# Side-chain replacements in an antibody Fv modelled against YafQ

The target is the mRNA interferase YafQ from Myroides.

Target sequence: MYQLQLTSQFKKDFKKIKNNKKRLKKVLDLIDLLIEGGVGNVPIEMRPHKLIGNWNGRLECHLESDYLIIWFEEKNPNIIRLEHVGSHSELFEWFC

Starting Fv, with heavy (H:) and light (L:) chains each numbered sequentially: VH: QVQLVQSGAEVKKPGASVKVSCKASGYILSNQSIHWVRQAPGQRLEWMGWIIPGDGKTRYSQKFQDRVTITRDTSTTTAYMELSSLRSEDTAVYYCALEKYKTIPYGLRIWGQGTMVTVSS VL: DIVMTQSPDSLAVSLGERATINCKSSQSVLDSDLGTNLLAWYQQKPGQPPNLLIYWGSIRASGVPDRFSGSGSGTDFTLTISSLQAEDVAVYYCHQDHSSDYTFGGGTKVEIK

The two are predicted to dock like this:
Amino acid sequence: MYQLQLTSQFKKDFKKIKNNKKRLKKVLDLIDLLIEGGVGNVPIEMRPHKLIGNWNGRLECHLESDYLIIWFEEKNPNIIRLEHVGSHSELFEWFC
Amino acid sequence: QVQLVQSGAEVKKPGASVKVSCKASGYILSNQSIHWVRQAPGQRLEWMGWIIPGDGKTRYSQKFQDRVTITRDTSTTTAYMELSSLRSEDTAVYYCALEKYKTIPYGLRIWGQGTMVTVSS
Amino acid sequence: DIVMTQSPDSLAVSLGERATINCKSSQSVLDSDLGTNLLAWYQQKPGQPPNLLIYWGSIRASGVPDRFSGSGSGTDFTLTISSLQAEDVAVYYCHQDHSSDYTFGGGTKVEIK
Repeated sequence: MYQLQLTSQFKKDFKKIKNNKKRLKKVLDLIDLLIEGGVGNVPIEMRPHKLIGNWNGRLECHLESDYLIIWFEEKNPNIIRLEHVGSHSELFEWFC
Repeated sequence: QVQLVQSGAEVKKPGASVKVSCKASGYILSNQSIHWVRQAPGQRLEWMGWIIPGDGKTRYSQKFQDRVTITRDTSTTTAYMELSSLRSEDTAVYYCALEKYKTIPYGLRIWGQGTMVTVSS
Repeated sequence: DIVMTQSPDSLAVSLGERATINCKSSQSVLDSDLGTNLLAWYQQKPGQPPNLLIYWGSIRASGVPDRFSGSGSGTDFTLTISSLQAEDVAVYYCHQDHSSDYTFGGGTKVEIK
């Protein structure tokens, strides 16, 4: 199991989806999987993978074809830090 | 998956104390909490308090704060609720329940089976 | 303390009909950090512990049938069972997780008419 941390940016991103029940449920279900077992619990169809470049060490997966979540995993202690959730266009702004 | 297993039914006399145990079969993380909730026959659920097993921090309902003590044993992953100065109206089923993550409160997803405490003379 | 008020106290509904349960909090249960209402619904059958149905006002817990839905915001919340089944005979409780003094509603008993 992992302890959960939310960044300020994730909280901002998360608030944008509060009126989309379907998307909100996808995010919450994924958070539950991550807390239980990290990236190893993410289904293959969600395409979990590591990011490169300035975001090296971060993980991402697809909740929808154009809707992503980005997090960091720490060990000793086990921590999941949720950093971003959003569309690809929003992600490009974050990587700038 | 965490399961909560409580100690067996108890019969007590007025003025006595009871200590109910709640054993977790799995890891309890430092940011989780164990809640105690009771239900008298035919009555609503009543929240009694919680403990964070990681640091032992507790919070009690104002109704019970003078009579309830919640403790834990981290080596056995067990929480305890002790209710003192028992009265007949304390006859109830006592539940423990796990709050999985305080940073994302999902409600009380995992409940113990309940412990019947009967207070009669 | 946040007081949780449920209505009605009991409800008789024909099989396949809609059941509606209301819950009102004395204060807002909106969490400003998460932007969501910290309000849950529980089902309790005789001799069993409560079972979580809905959290954050409207999100179904895993394994809960689609006929259960939650709605509302701020202080006014509704649990709806769109087509009552025999196994839905139970007492339903709302519960707030916004204050650290967690409180339950008085319960609503749902029966088959």

All structures and binding changes described here are computational predictions rather than experimental observations.

## Round 1: H:Phe101, H:Lys106, L:Lys32 and L:Arg34

CDR-H3 receives phenylalanine in place of H:Tyr101, which packs against the target's Ile35 (target residues carry no prefix), and lysine in place of H:Tyr106, which contacts Leu28 and hydrogen-bonds to its backbone. CDR-L1 receives lysine in place of L:Ser32, whose backbone bonds to Lys15, and arginine in place of L:Leu34, which grazes Leu6, Phe14 and Lys15.

The predicted verdict is detrimental, and the starting design remains the parent sequence. The variant has no reliably modelled binding arrangement. Added positive charge near Lys15 may be unfavorable, but no single replacement can be blamed.

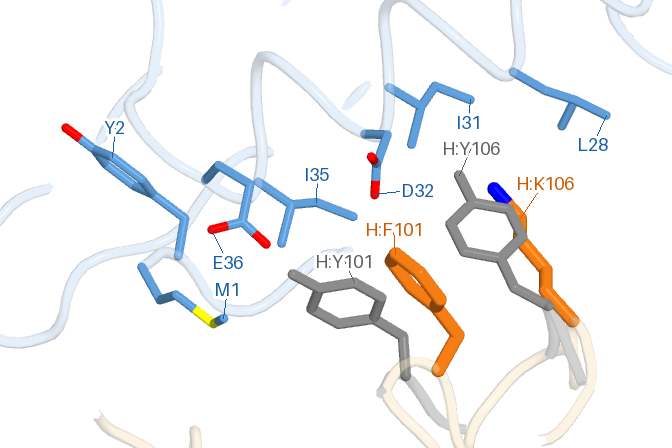
Phenylalanine in place of H:Tyr101 and lysine in place of H:Tyr106, overlaid on the earlier complex near Leu28, Asp32 and Ile35, with old side chains gray, new ones orange and target residues blue. Throughout, dashed lines are the polar contacts of just the one model drawn; only those that persist from model to model count as bonds in the text.

## Round 2: H:Asn101

Asparagine in place of H:Tyr101 removes the ring lying against helical Ile35. The prediction is enhanced binding, and this variant becomes the parent sequence.

Asparagine only brushes Leu4, Ile31 and Ile35, but H:Thr103 now packs on Leu4 and Leu6, and L:Ile59 on Lys25. The smaller residue may let CDR-H3 settle against the target's strand.

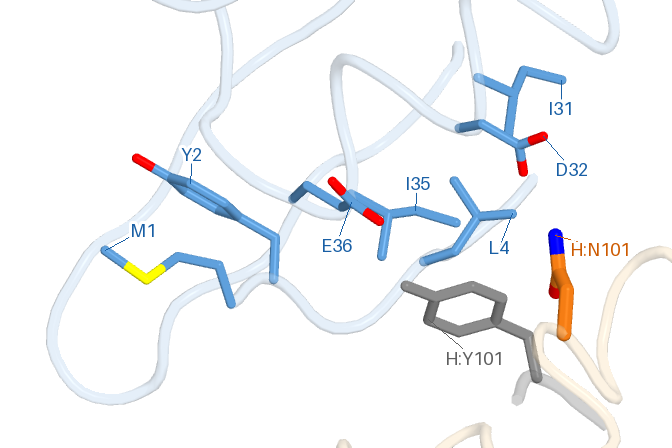
Asparagine in place of H:Tyr101, near Leu4, Ile31 and Ile35.

## Round 3: L:His60

CDR-L2 takes histidine in place of L:Arg60, which has only marginal contact with Lys25. The modelled complex is about as stable as before, and arginine stays. Histidine forms a backbone hydrogen bond to Lys25, as arginine does in the starting design, so the side chain probably matters little.

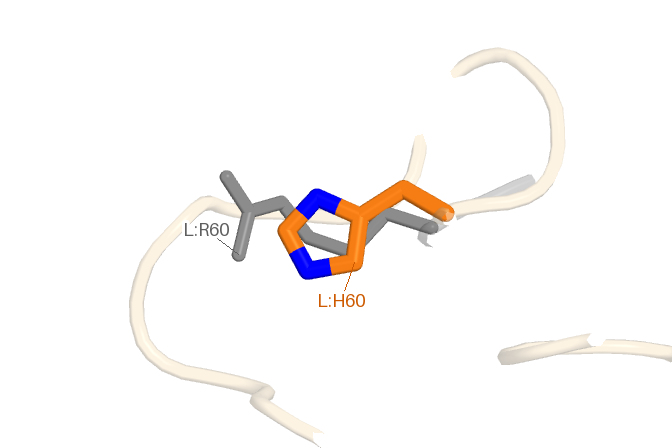
Histidine in place of L:Arg60, with no target residue near enough to draw.

## Round 4: H:Gly101 and L:Glu34

Glycine in place of H:Asn101, which lightly contacts Leu4, Ile31 and Ile35, accompanies glutamate in place of L:Leu34, which now rests on Phe14. The computed verdict is strongly detrimental, and neither is retained.

No dependable structure emerges. Glycine could loosen CDR-H3, and a carboxylate is a poor partner for an aromatic face, but these explanations cannot be separated.

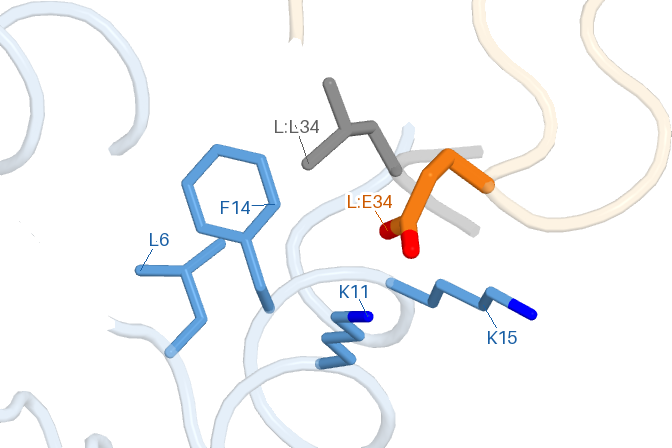
Glutamate in place of L:Leu34, overlaid on the earlier complex beside Lys11, Phe14 and Lys15.

## Round 5: H:Asp28 and H:Arg106

CDR-H1 takes aspartate in place of H:Ile28, which lacks a stable target contact. CDR-H3 takes arginine in place of H:Tyr106, which here packs on Leu28 and Asp32 and hydrogen-bonds to the latter. The pair is predicted to enhance binding and enters the parent sequence.

Aspartate contacts Met1, while arginine keeps the Leu28 packing and forms a salt bridge with Asp32. H:Ile104 gains Ile31, although the H:Leu29–Met1, H:Ser30–Gln3 and H:Lys100–Glu36 contacts disappear. Arginine's aliphatic stem and charged tip plausibly suit this mixed helical surface, though its contribution is not isolated.

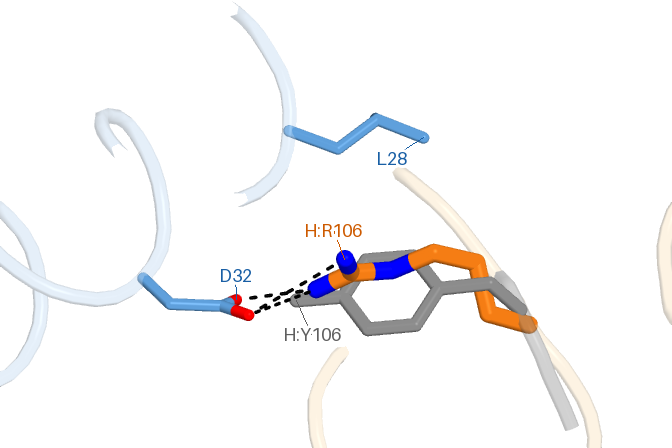
Arginine in place of H:Tyr106, beside Leu28 and Asp32.

## Round 6: H:Thr30

Threonine in place of H:Ser30 adds a methyl group to a CDR-H1 residue that just reaches Met1. Predicted stability is essentially unchanged, so serine remains. Threonine makes no persistent contact, suggesting a peripheral position, and the return of the H:Lys100–Glu36 salt bridge brings no evident benefit.

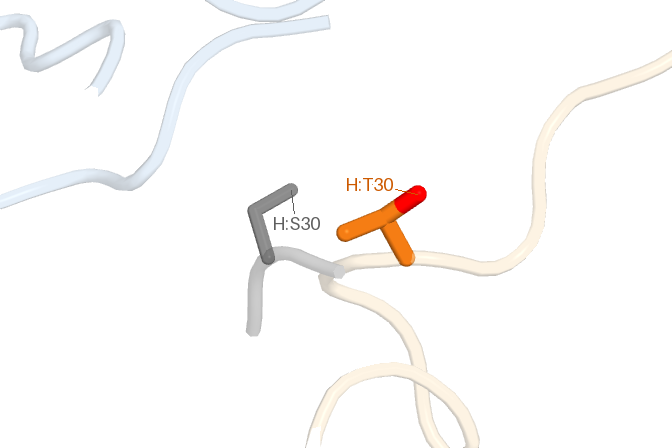
Threonine in place of H:Ser30, with the old binder overlaid on the new complex and no target residue within drawing range.

## Round 7: H:Leu54 and L:Gln61

Leucine in place of H:Gly54 in CDR-H2 is paired with glutamine in place of L:Ala61 in CDR-L2. Neither old residue consistently reaches the target. The model finds the pair inconsequential, and the parent sequence stands. Leucine meets Gln3 while glutamine stays clear, so this added contact appears to be worth little.

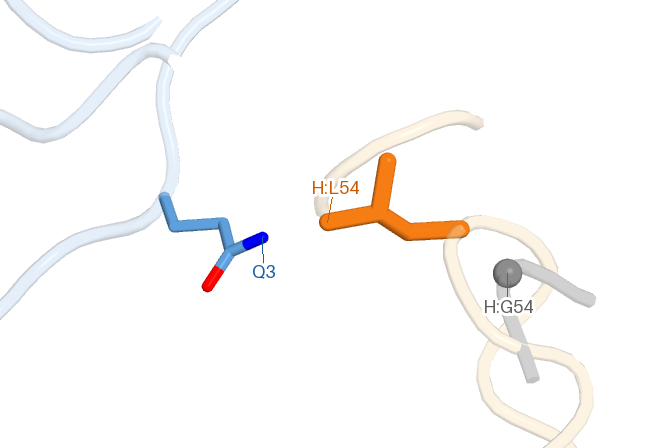
Leucine in place of H:Gly54, next to Gln3.

## Round 8: H:Leu31 and L:Tyr34

This round combines leucine in place of H:Asn31, a CDR-H1 residue grazing Gln3, with tyrosine in place of L:Leu34, the partner of Phe14. The prediction is reduced binding, and both are discarded.

Leucine covers Met1, Tyr2 and Gln3, and tyrosine lies on Leu6 and Phe14. Further contacts appear, including an H:Arg109–Asp32 salt bridge. These gains do not explain the decline, although either larger side chain could introduce strain.

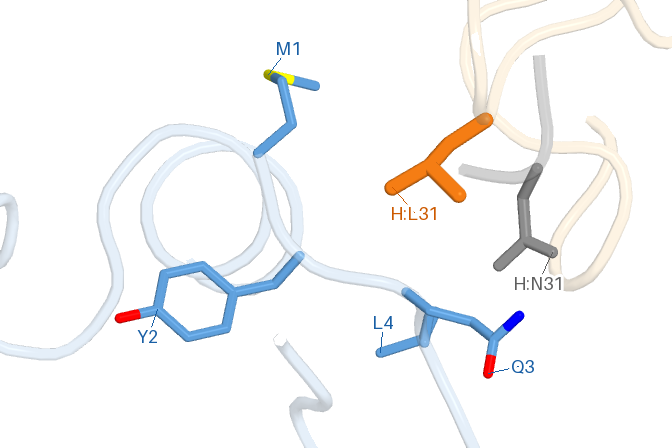
Leucine in place of H:Asn31, alongside Met1, Tyr2 and Gln3.

## Round 9: H:Ser103

Serine in place of H:Thr103 removes a methyl group where CDR-H3 packs on Leu4 and Leu6. This destabilizes the modelled complex, so threonine is kept. Serine scarcely reaches either leucine, which suggests that the methyl supplies useful nonpolar packing against the strand.

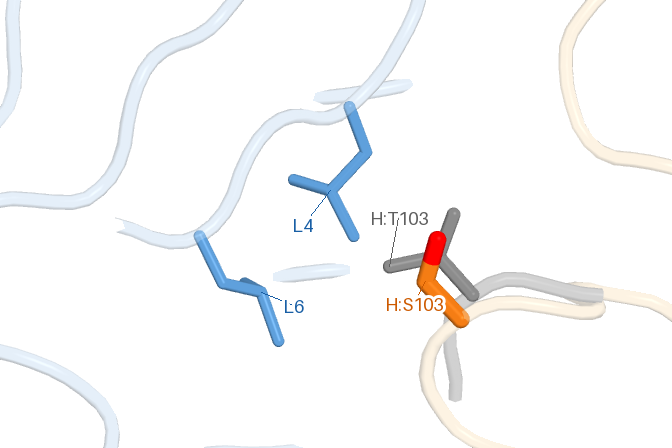
Serine in place of H:Thr103, facing Leu4 and Leu6.

## Round 10: H:Tyr104

The adjacent position takes tyrosine in place of H:Ile104, which sits among Leu4, Leu6 and Ile31. The computed effect is detrimental, and isoleucine remains.

Tyrosine contacts Leu6, Phe10, Phe14, Leu28 and Ile31, and the heavy chain gains salt bridges to Asp29, Asp32 and Glu36. However, the Leu4 contact is lost, as are the packing and salt bridge between L:Asp33 and Lys11. The bulky ring may shift the Fv away from more valuable interactions.

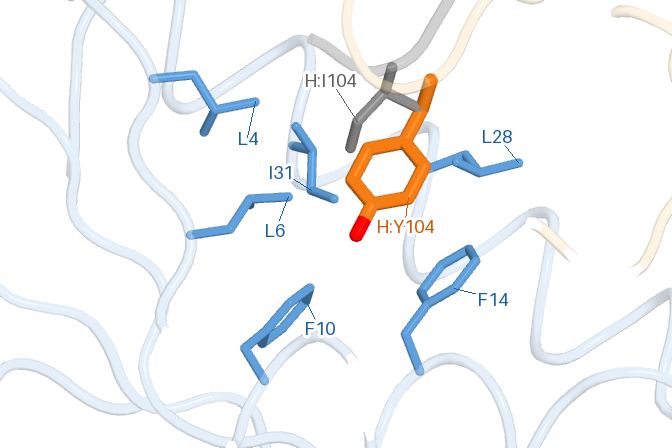
Tyrosine in place of H:Ile104, among Leu4, Leu6, Phe10, Phe14, Leu28 and Ile31.

## Round 11: H:Ser28

Serine in place of H:Asp28 removes the charge from a residue packed on Met1. No appreciable effect on binding is predicted, and aspartate stays. Serine retains only a glancing contact. This tolerance points indirectly to H:Arg106 as the more useful replacement of round 5.

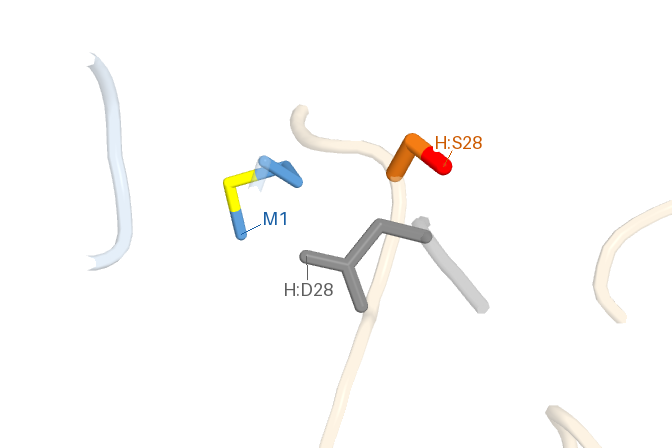
Serine in place of H:Asp28, near Met1.

## Round 12: H:Ser31 and L:Tyr33

Serine in place of H:Asn31, still at the edge of Gln3, accompanies tyrosine in place of L:Asp33, the CDR-L1 residue that packs and forms a salt bridge with Lys11. The complex is predicted to be strongly destabilized, and the parent sequence is retained.

Serine bonds to the Tyr2 backbone and contacts Gln3. Tyrosine packs on Leu6 and Lys11 and hydrogen-bonds to the lysine, while H:Ile104 loses Ile31. Losing the charge pair is a plausible cause, echoing round 10, but serine may also contribute.

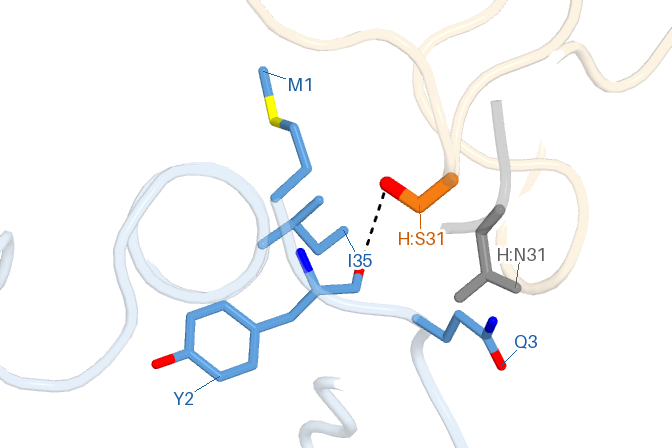
Serine in place of H:Asn31 near Tyr2 and Gln3, with the old binder overlaid on the new complex.

## Round 13: H:Val31

Valine in place of H:Asn31 exchanges the amide grazing Gln3 for a branched hydrocarbon. The predicted verdict is beneficial, and valine joins the parent sequence.

It packs along Met1, Tyr2 and Gln3, and H:Asn101 closes on Leu4. A compact nonpolar group seems to suit the target's N-terminus. Leucine reaches the same residues in round 8, so that decline may reflect either its greater length or the accompanying L:Tyr34.

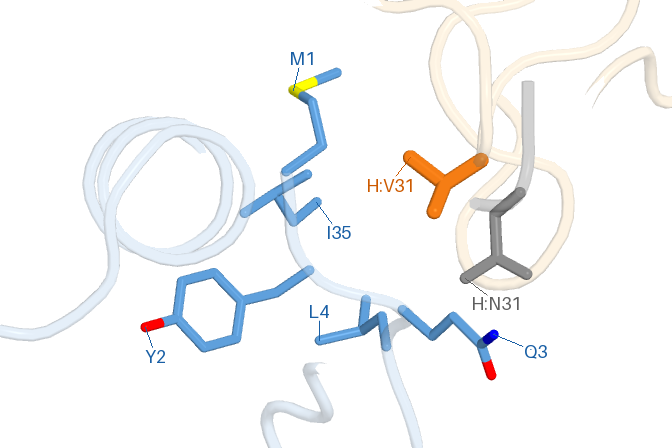
Valine in place of H:Asn31, beside Met1, Tyr2 and Gln3.

## Round 14: L:Leu59

CDR-L2 takes leucine in place of L:Ile59, which lies against helical Lys21 and Leu24. Predicted binding is about the same, and isoleucine is kept. Leucine preserves both contacts, although H:Asn101 loses its packing on Leu4. The site apparently accepts either branching pattern.

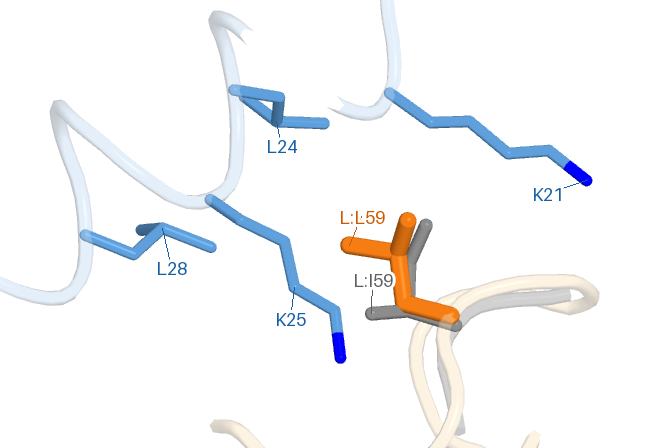
Leucine in place of L:Ile59, against Lys21 and Leu24.

## Round 15: H:Arg32, H:Pro109, L:Ala57 and L:Leu59

CDR-H1 receives arginine in place of H:Gln32, which packs on Met1. Proline in place of H:Arg109 in CDR-H3 and alanine in place of L:Gly57 in CDR-L2 alter residues currently without stable target contacts. Leucine in place of L:Ile59, beside Lys21 and Leu24, completes the set. Together they stabilize the modelled complex, and all are carried forward.

Arginine keeps Met1 and adds a salt bridge to Glu36. Proline and alanine remain off the target, while L:Leu59 holds Lys21 but, like L:Trp56, loses Leu24. The new charge pair may help, as may stiffening of the loops by proline and alanine. Only leucine has been tested alone, with no clear effect.

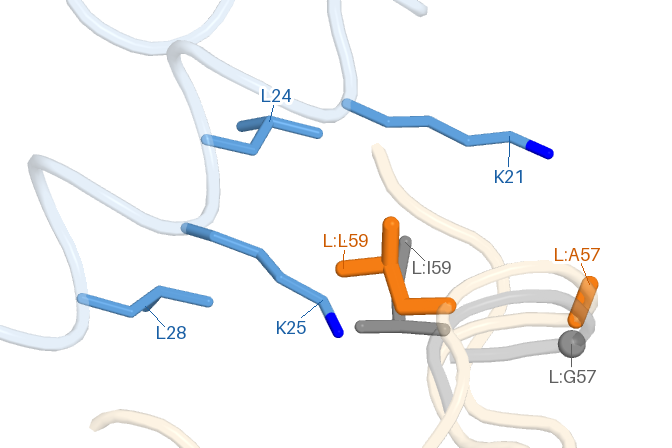
Leucine in place of L:Ile59 and alanine in place of L:Gly57, near Lys21, Leu24, Lys25 and Leu28.

## Round 16: L:Asp58

Aspartate in place of L:Ser58 introduces negative charge where CDR-L2 skims Lys21. The model judges it inconsequential, and serine remains. Aspartate packs on Lys21 and bonds to it through the backbone, while L:Trp56 regains Leu24 and L:Leu59 reaches Lys25. No salt bridge forms, which may explain why the charge adds little.

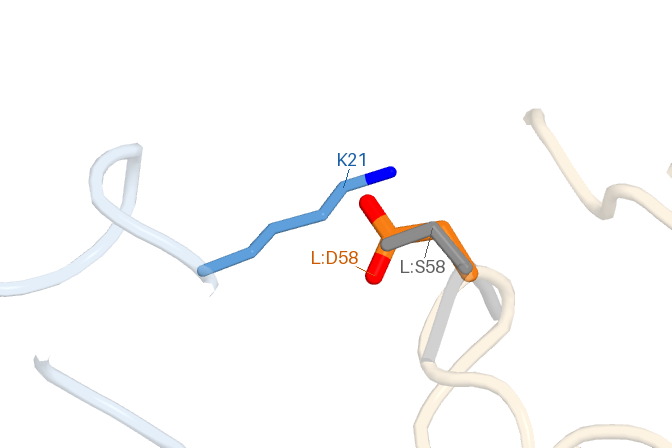
Aspartate in place of L:Ser58, next to Lys21.

## The resulting design

The best design is that of round 15, predicted to bind far better than the starting Fv through a confidently modelled interface. It carries H:Asp28, H:Val31, H:Arg32, H:Asn101, H:Arg106, H:Pro109, L:Ala57 and L:Leu59.

Final sequence: VH: QVQLVQSGAEVKKPGASVKVSCKASGYDLSVRSIHWVRQAPGQRLEWMGWIIPGDGKTRYSQKFQDRVTITRDTSTTTAYMELSSLRSEDTAVYYCALEKNKTIPRGLPIWGQGTMVTVSS VL: DIVMTQSPDSLAVSLGERATINCKSSQSVLDSDLGTNLLAWYQQKPGQPPNLLIYWASLRASGVPDRFSGSGSGTDFTLTISSLQAEDVAVYYCHQDHSSDYTFGGGTKVEIK

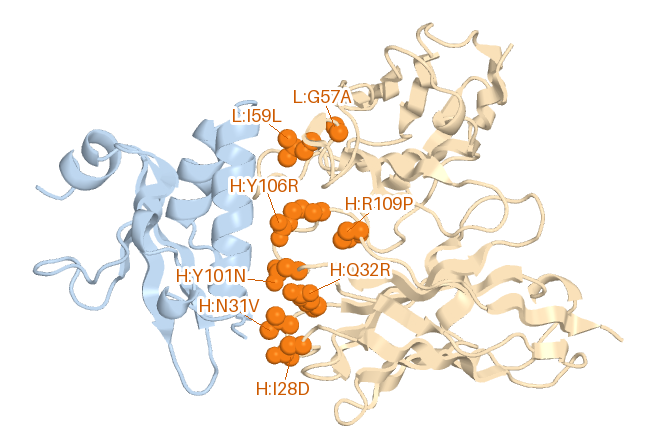
The whole final complex, with the target pale blue, the binder pale orange and side chains differing from the start shown as orange spheres.

## What the predictions favor against YafQ

The predictions favor compact side chains on the target's N-terminal segment and adjoining hydrophobic surface: H:Val31 on Met1 and Gln3, H:Thr103 and H:Ile104 on Leu4 and Leu6, and H:Asn101 beside Ile35. On the helices, L:Leu34, L:Trp56 and the framework residue L:Tyr55 cover Phe14 and Leu28, although the two aromatic residues are never varied.

Complementary charges surround this packing. H:Lys100 and H:Arg106 meet Asp32, H:Arg32 meets Glu36, and L:Asp33 meets Lys11. The evidence for these pairs comes from modelled contacts and combined replacements rather than isolated tests.

The models disfavor tyrosine at H:101 or H:104 and serine at H:103. Less directly, they caution against removing the L:Asp33 charge or putting charged or bulkier residues at L:34. Positions H:28, H:30 and L:58 to L:60 tolerate the replacements tried, with little predicted gain. Additional contacts alone do not imply stronger predicted binding, particularly when they come at the expense of existing packing or charge pairs.